# Mutating a minibinder against an archaeal protein

The target is a putative ATP-dependent zinc protease domain-containing protein from a Candidatus Woesearchaeota archaeon. Its site consists mainly of strands, bordered by loops and a helix.

Target sequence, possibly one domain of the protein: MEKRAVYKGKSVVGLVEDVTVFGKNKGKKLRARIDTGATKSSIDKDLVKELGIGPVIGKRWVKSAHGTTLRPVVKIKIKLSKRKMNYKFTIADRKHMRYKILIGQNILQKHFLIDPSK

Starting minibinder, 65 residues: MTPFQKELTRLFDLADRVGYSKRIRQAIIDLLDRYHNAGKLSKGARDFSLFHNPLLAKQAREAAQ

A model of the two together, with the target as the first chain:
């Protein structure tokens, strides 16, 4: 059966999706983890530097499996499942993680539904 | 929040409000080093906190030389 791309006006995403991240002068397409267990979205600090993303618009304490850190917050334009919009991301150290971008609840709750079989 | 979290937040908020002077940057570095040396803050978390401002990382590097 074909996978549903849209349901009741919302885009359907799986557990991993292509995301285009738009920086100051360039964009980069990469695979992002879709994580319903994460309240906040995050992006690796080295990718932020590479793409010239900023300014920092806030700071948040974020608890993770590896501890609690004070993370800068940035607003980033991304394209996810044909939706190109600005969203808040925390900057994290993800150099040892498989995915440099994690899409959390702050993004998923707006225009997306999750289908783990997709 | 822990006492560390309260103090670090206060120093970064101060720096954002009045600027990242050498004195304020040193206060941030000293706080981070105090908790790291006490075994209450990992090296990774200490180093990550320095990325909040480019002059912090530079000053911490220079102080270690």
């Amino acid at each position: 059966m074909e996978k549903r791309a849209v349901y009741k006006g919302k885009s359907v995403v799986g557990l991993v999706e292509d995301v285009t991240v738009f920086g100051k002068n360039k964009g980069k397409k990469l695979r992002a983890r879709i994580d319903t267990g994460a309240t906040k979205s995050s992006i690796d600090k080295d990718l932020v530097k590479e793409l010239g993303i900023g300014p920092v618009i806030g700071k948040r304490w974020v608890k993770s499996a590896h501890g609690t850190t004070l993370r800068p917050v940035v607003k980033i334009k991304i394209k996810l499942s044909k939706r190109k919009m600005n969203y808040k991301f925390t900057i994290a150290d993800r150099k040892h993680m498989r995915y440099k971008i994690l899409i959390g609840q702050n993004i998923l709750q707006k225009h997306f539904l999750i289908d783990p079989s997709k | 929040m822990t006492p560390f979290q309260k103090e670090l937040t206060r120093l970064f908020d101060l720096a954002d409000r009045v600027g990242y002077s050498k004195r304020i940057r040193q206060a941030i570095i000293d706080l981070l080093d105090r908790y790291h040396n006490a075994g209450k803050l990992s090296k990774g978390a200490r180093d990550f906190s320095l990325f909040h401002n480019p002059l912090l990382a530079k000053q911490a590097r220079e102080a270690a030389q």

Every structure here is predicted, and every outcome is inferred from those models without any measurement.

Binder helix 1 lies against target K59, W61 and L70, while helix 3 meets target K45, T69 through P72, I91 and A92. Each mutant is built from and compared with the running best, initially the starting design.

## V18T

Binder V18, in helix 1, has no stable target contact. What does a polar threonine do here?

The mutant ranks better and becomes the running best. T18 also lacks stable contacts, so the interface does not explain the gain.

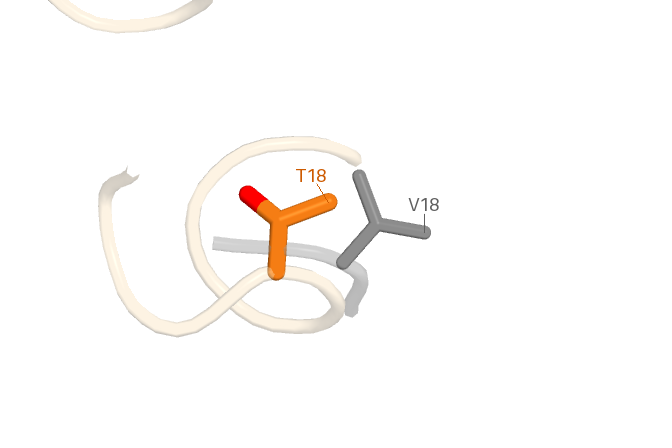
V18T, with no target residue near enough to draw; close-ups show old side chains in gray, new ones in orange and target residues in blue. The close-ups each come from a single predicted structure, whose polar contacts are dashed; the text follows the consensus of the predictions, so the two can differ.

## A45K

Binder A45, in helix 3, makes no lasting contact with the target. How does lysine fare?

It ranks worse, and A45 stays. The lysine finds no steady partner and the binder sits differently, suggesting an indirect effect.

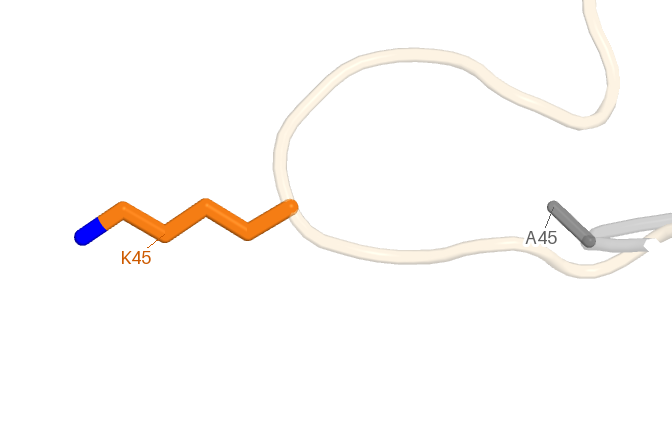
A45K, with the old binder overlaid on the new pose and no target residue in range.

## Q5Y+F51V+H52M

Binder Q5 touches target W61, and F51 touches target K45, V48 and I91. Binder H52 lies against target K59, L70, R71 and P72, hydrogen-bonding to the L70 backbone. What if all three change?

Computed binding drops sharply, and the mutant is discarded with no reliable pose. Lost aromatic packing and a lost hydrogen bond are plausible causes, but the mutations cannot be judged separately.

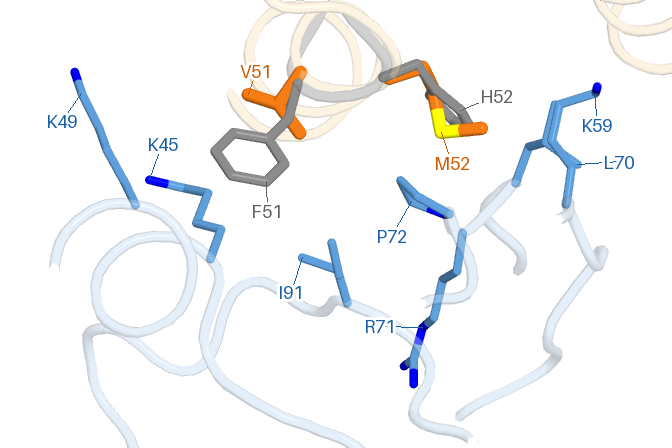
H52M and F51V, overlaid on the earlier pose near target K45, L70, P72 and I91.

## M1F+D16R+H52Y

Binder M1, in a loop, grazes target W61; D16, in helix 1, forms a salt bridge with target K59; and H52 bonds to the target's L70 backbone. How does this combination rank?

Far worse, and the binder cannot be placed with confidence. Arginine may repel target K59 and tyrosine may fit poorly, though neither effect is isolated.

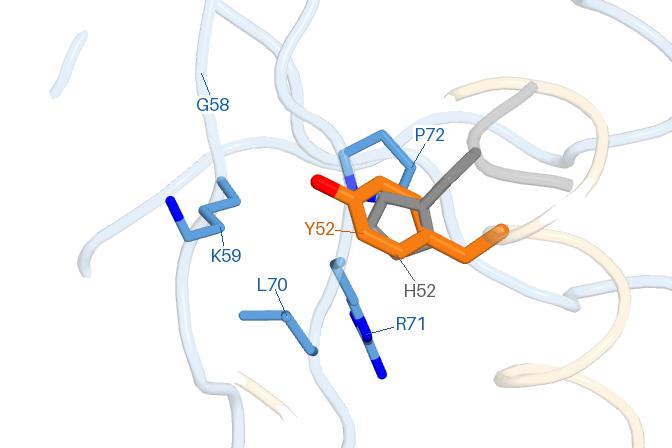
H52Y beside target K59, L70, R71 and P72.

## F48Y

Binder F48, in helix 3, nestles among target T69, R71, P72, I91 and A92. What does adding a hydroxyl do?

It is predicted to impair binding. Y48 hydrogen-bonds to the backbone of target D93 but loses P72 and I91. The nonpolar packing seems worth more than the bond, even though binder L8 now reaches target L70 and binder F51 reaches target P72.

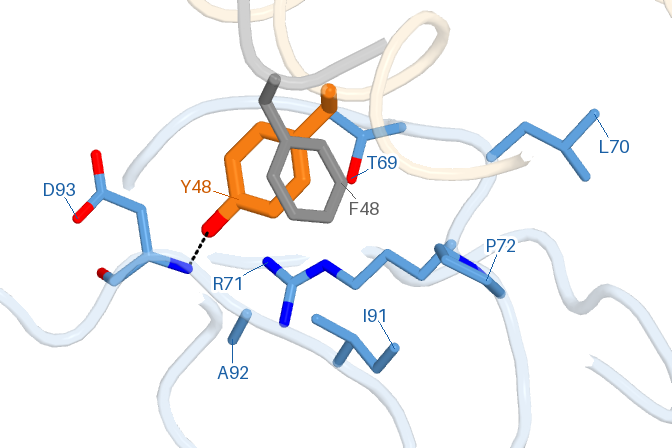
F48Y among target T69, R71, P72, I91, A92 and D93.

## L8V+F51L

Binder L8, in helix 1, rests on target W61, and F51 on target K45, V48 and I91. What happens when both shrink?

The mutant scores far below the running best and has no dependable pose. The smaller side chains may fall short of their partners.

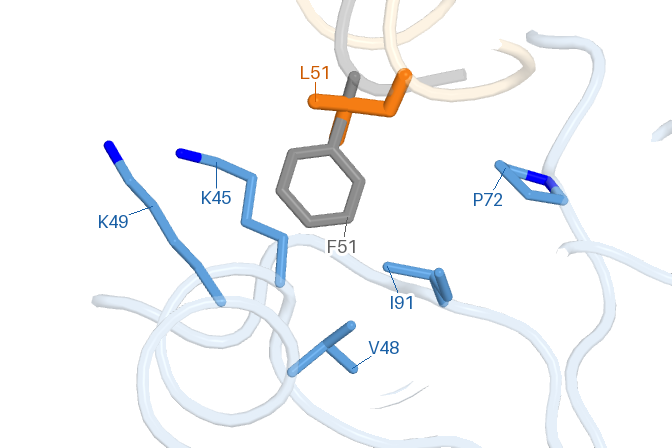
F51L near target K45, V48, P72 and I91.

## F48A

Binder F48 spans the surface around target R71, P72 and I91. What follows from trimming it to alanine?

The mutation is predicted to be severely damaging. This change alone leaves the binder's placement uncertain, suggesting that the ring is an anchor.

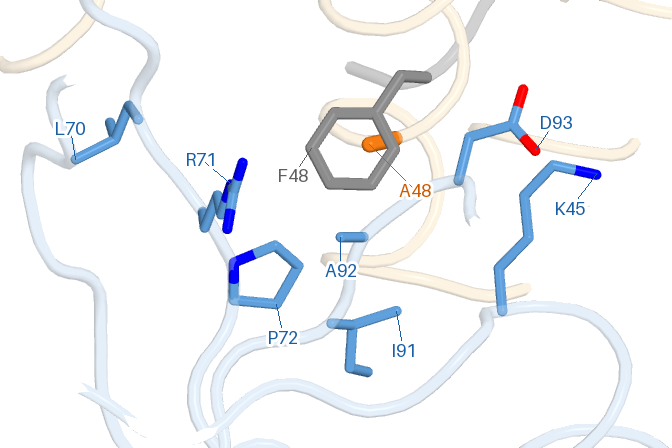
F48A facing target R71, P72, I91 and A92.

## Q5N+F48W

Binder Q5 leans on target W61, and F48 on the patch around target P72. How do a shorter amide and a larger ring fare?

They rank far worse, and no convincing complex emerges. Tryptophan may be too bulky for this patch, although Q5N could contribute.

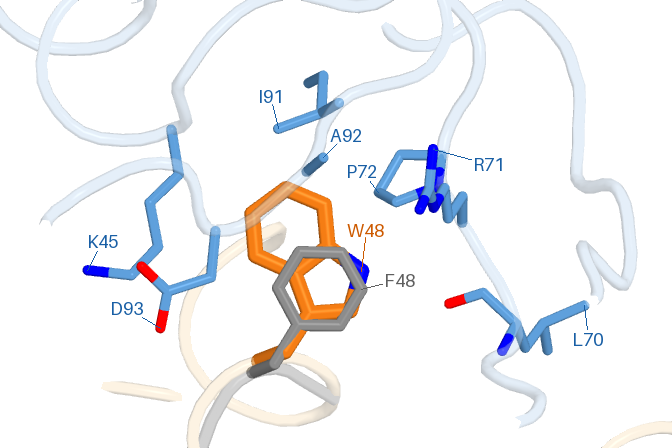
F48W, overlaid on the earlier pose near target R71, P72, I91 and A92.

## L8F+F51L

Binder L8 meets target W61, and F51 meets target K45, V48 and I91. What if the first grows while the second shrinks?

Computed binding goes down steeply, leaving the pose unresolved. Both mutants containing F51L do badly, which casts suspicion on it, but each also alters L8.

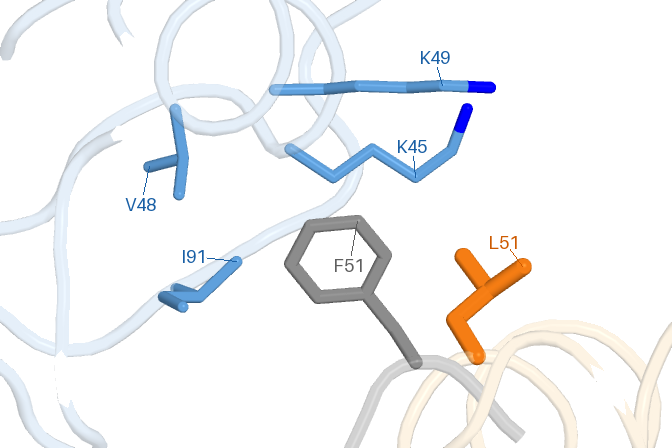
F51L beside target K45, V48, K49 and I91.

## F12Y+D13E

In binder helix 1, F12 contacts target K59 and L70, and D13 forms a salt bridge with that lysine. What do two conservative mutations do?

The pair scores far below the running best, without a trustworthy pose. The added hydroxyl or the longer acid may upset the fit around target K59.

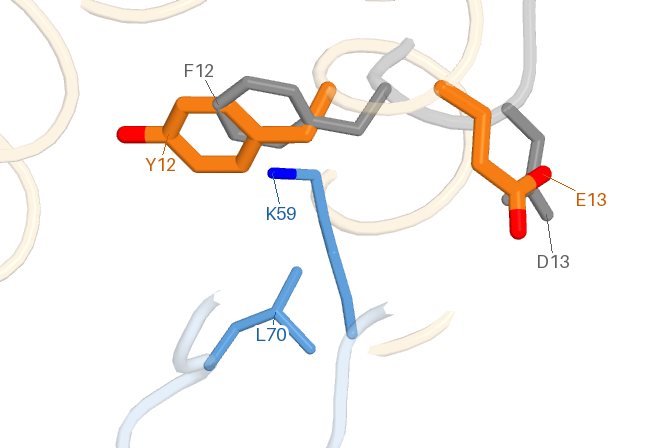
F12Y and D13E with target K59 and L70.

## F51W

Binder F51, in helix 3, sits against target K45, V48 and I91. How does tryptophan compare?

It is predicted to be advantageous and joins V18T in the running best. W51 keeps target K45 and I91 but loses V48. Its broader ring may better cover the lysine's hydrocarbon stem and the isoleucine.

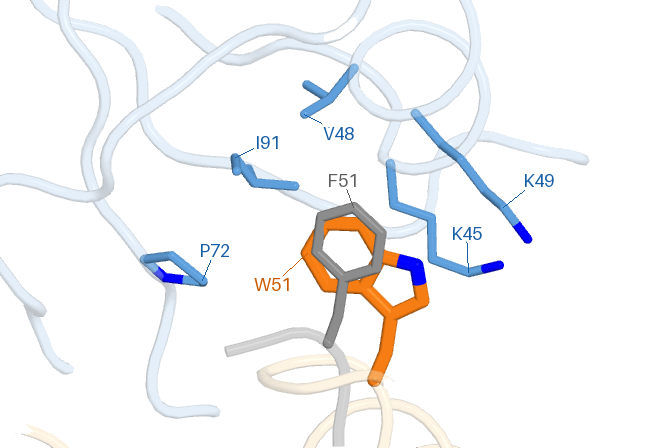
F51W near target K45, V48 and I91.

## S21D+D30N+H36Y

Binder S21 lies in a loop, and D30 and H36 in helix 2, none steadily touching the target. What comes of changing them together?

Computed binding goes up, and all three are carried forward. The new residues make no lasting target contacts either, leaving the cause unclear.

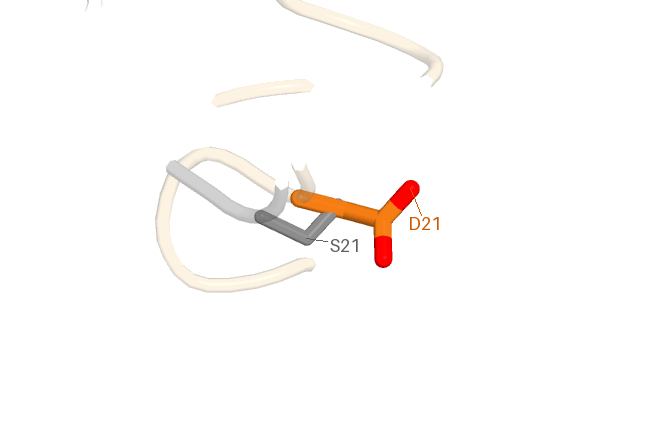
S21D, with no target residue close enough to show.

## H52V

Binder H52, in helix 3, contacts target K59, L70 and P72 and hydrogen-bonds to the L70 backbone. What does valine do?

The mutant ranks far worse and is set aside. V52 touches only target P72, and its side chain cannot hydrogen-bond. In this sequence, apparently nothing makes up for the lost contacts.

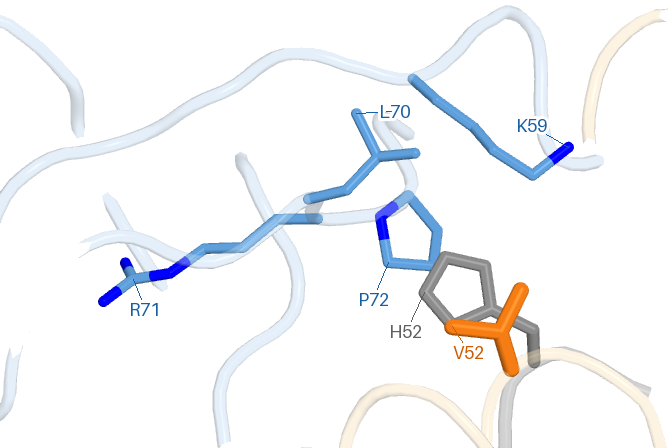
H52V beside target K59, L70, R71 and P72.

## K40R+H52V

Binder K40, in a loop, has no stable target partner, while H52 engages target K59, L70 and P72. What happens when arginine accompanies the valine?

The pair is predicted to improve binding, and both mutations enter the running best. V52 again touches only target P72, but binder L56 now meets target V56, and binder Q59 rests on target P55 and hydrogen-bonds to the V56 backbone.

These additions plausibly offset the lost histidine. Only K40R separates this mutant from the previous one, yet R40 has no steady target contact, so its effect seems indirect.

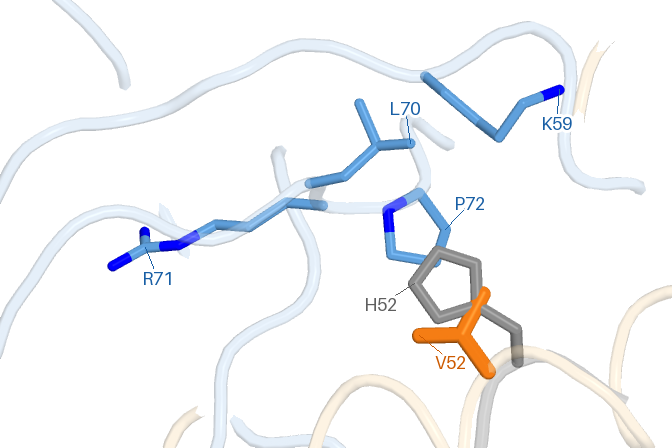
H52V in the double mutant, with target K59, L70, R71 and P72.

## F48M

Binder F48 still contacts target T69, R71, P72, I91 and A92. How does flexible methionine fare?

It is predicted to be strongly damaging. M48 picks up target K45 but loses T69 and R71. Binder W51 gains target V48, K49 and P72, while binder L56 and Q59 let go of the target loop. Without the ring, helix 3 probably settles differently.

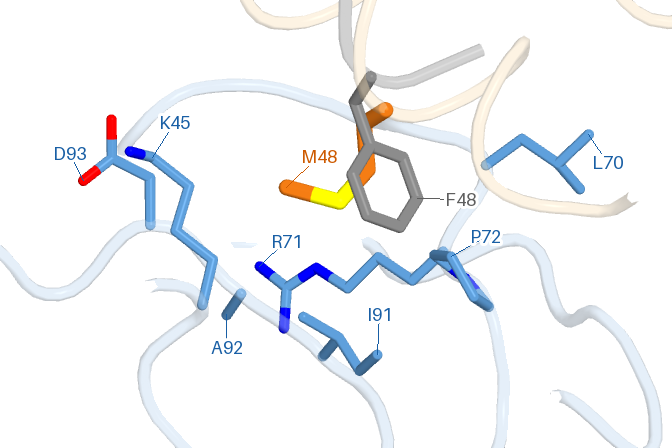
F48M near target K45, R71, P72 and I91, with the old binder overlaid on the new pose.

## L14E+R25K+A45K

Binder L14 in helix 1 and R25 in helix 2 lack stable target contacts, and A45 only brushes target T69. What do these replacements do?

The mutant ranks far worse, with no reliable placement. A45K was unfavorable alone, and glutamate may disturb the binder's own packing, but their shares are unknown.

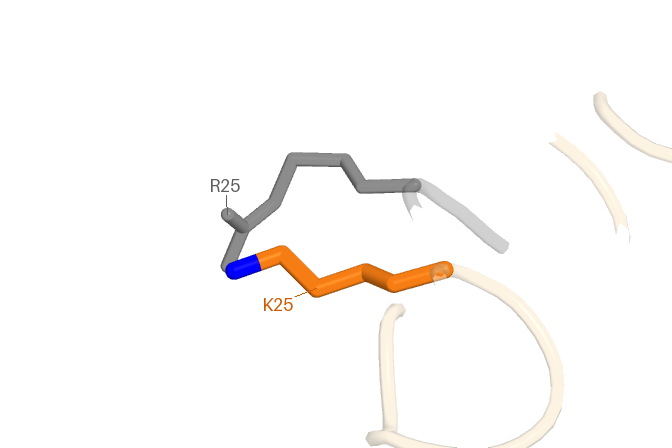
R25K, overlaid on the earlier pose with no target residue in range.

## R25K+A45K+S49T

Binder R25 and helix 3 residue S49 have no steady target partners, while A45 skims target T69. How does this trio score?

Far below the running best, and its pose is uncertain. Every mutant carrying A45K ranks lower, perhaps because lysine crowds the edge of the interface, though R25K and S49T are never tested alone.

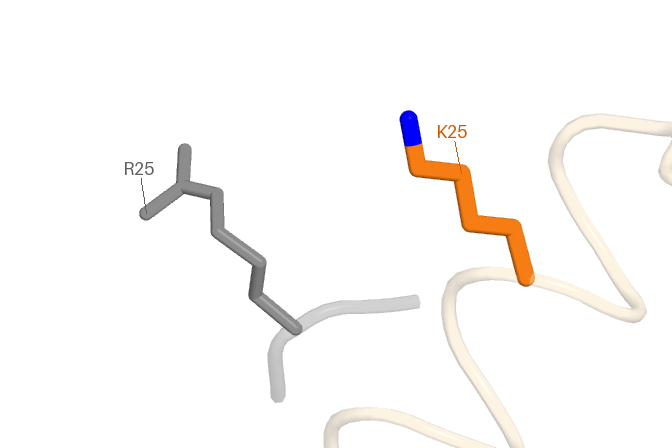
R25K from this trio, overlaid on the earlier pose with no target residue near enough to draw.

## A27K

Binder A27, in helix 2, makes no lasting target contact. What does a long, charged side chain do there?

Computed binding falls sharply, so A27 stays. K27 has no stable target contact either, and the interface offers no explanation.

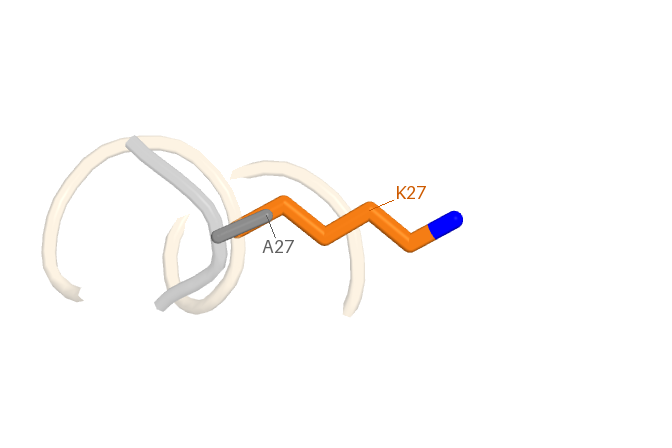
A27K, with no target residue close enough to appear.

## The overall best and what the target wants

The overall best carries V18T+S21D+D30N+H36Y+K40R+F51W+H52V. It ranks far better than the start, with a confidently predicted interface.

Final sequence: MTPFQKELTRLFDLADRTGYDKRIRQAIINLLDRYYNAGRLSKGARDFSLWVNPLLAKQAREAAQ

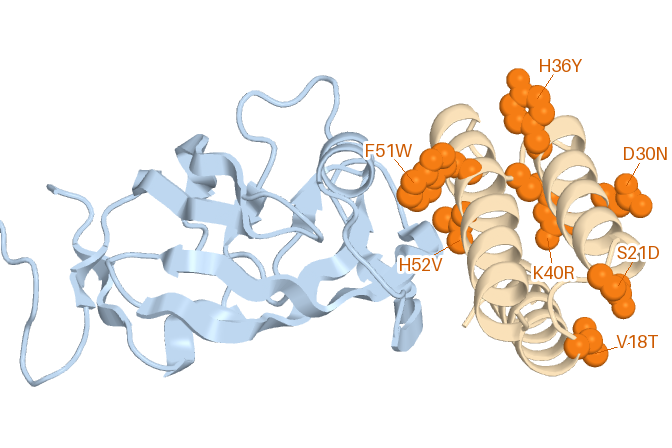
The final complex, with the target pale blue, the binder pale orange and side chains that differ from the start as orange spheres.

On binder helix 3, the predictions favor phenylalanine at 48, against target T69, R71, P72, I91 and A92, and a large aromatic at 51, preferably tryptophan, over target K45 and I91. At 52 they favor hydrogen-bonding histidine unless valine comes with R40, a pairing in which binder L56 and Q59 reach target P55 and V56.

On binder helix 1, the favored design keeps Q5, aliphatic L8 and hydrogen-bonding T9 around target W61, aromatic F12 against target K59 and L70, and acidic D16 paired with K59. None of these is tested singly.

The predictions argue against replacing binder F48, against lysine at binder positions 27 or 45 and, less directly, against shrinking position 51. Positions without target contacts also deserve attention, since they move computed binding in both directions.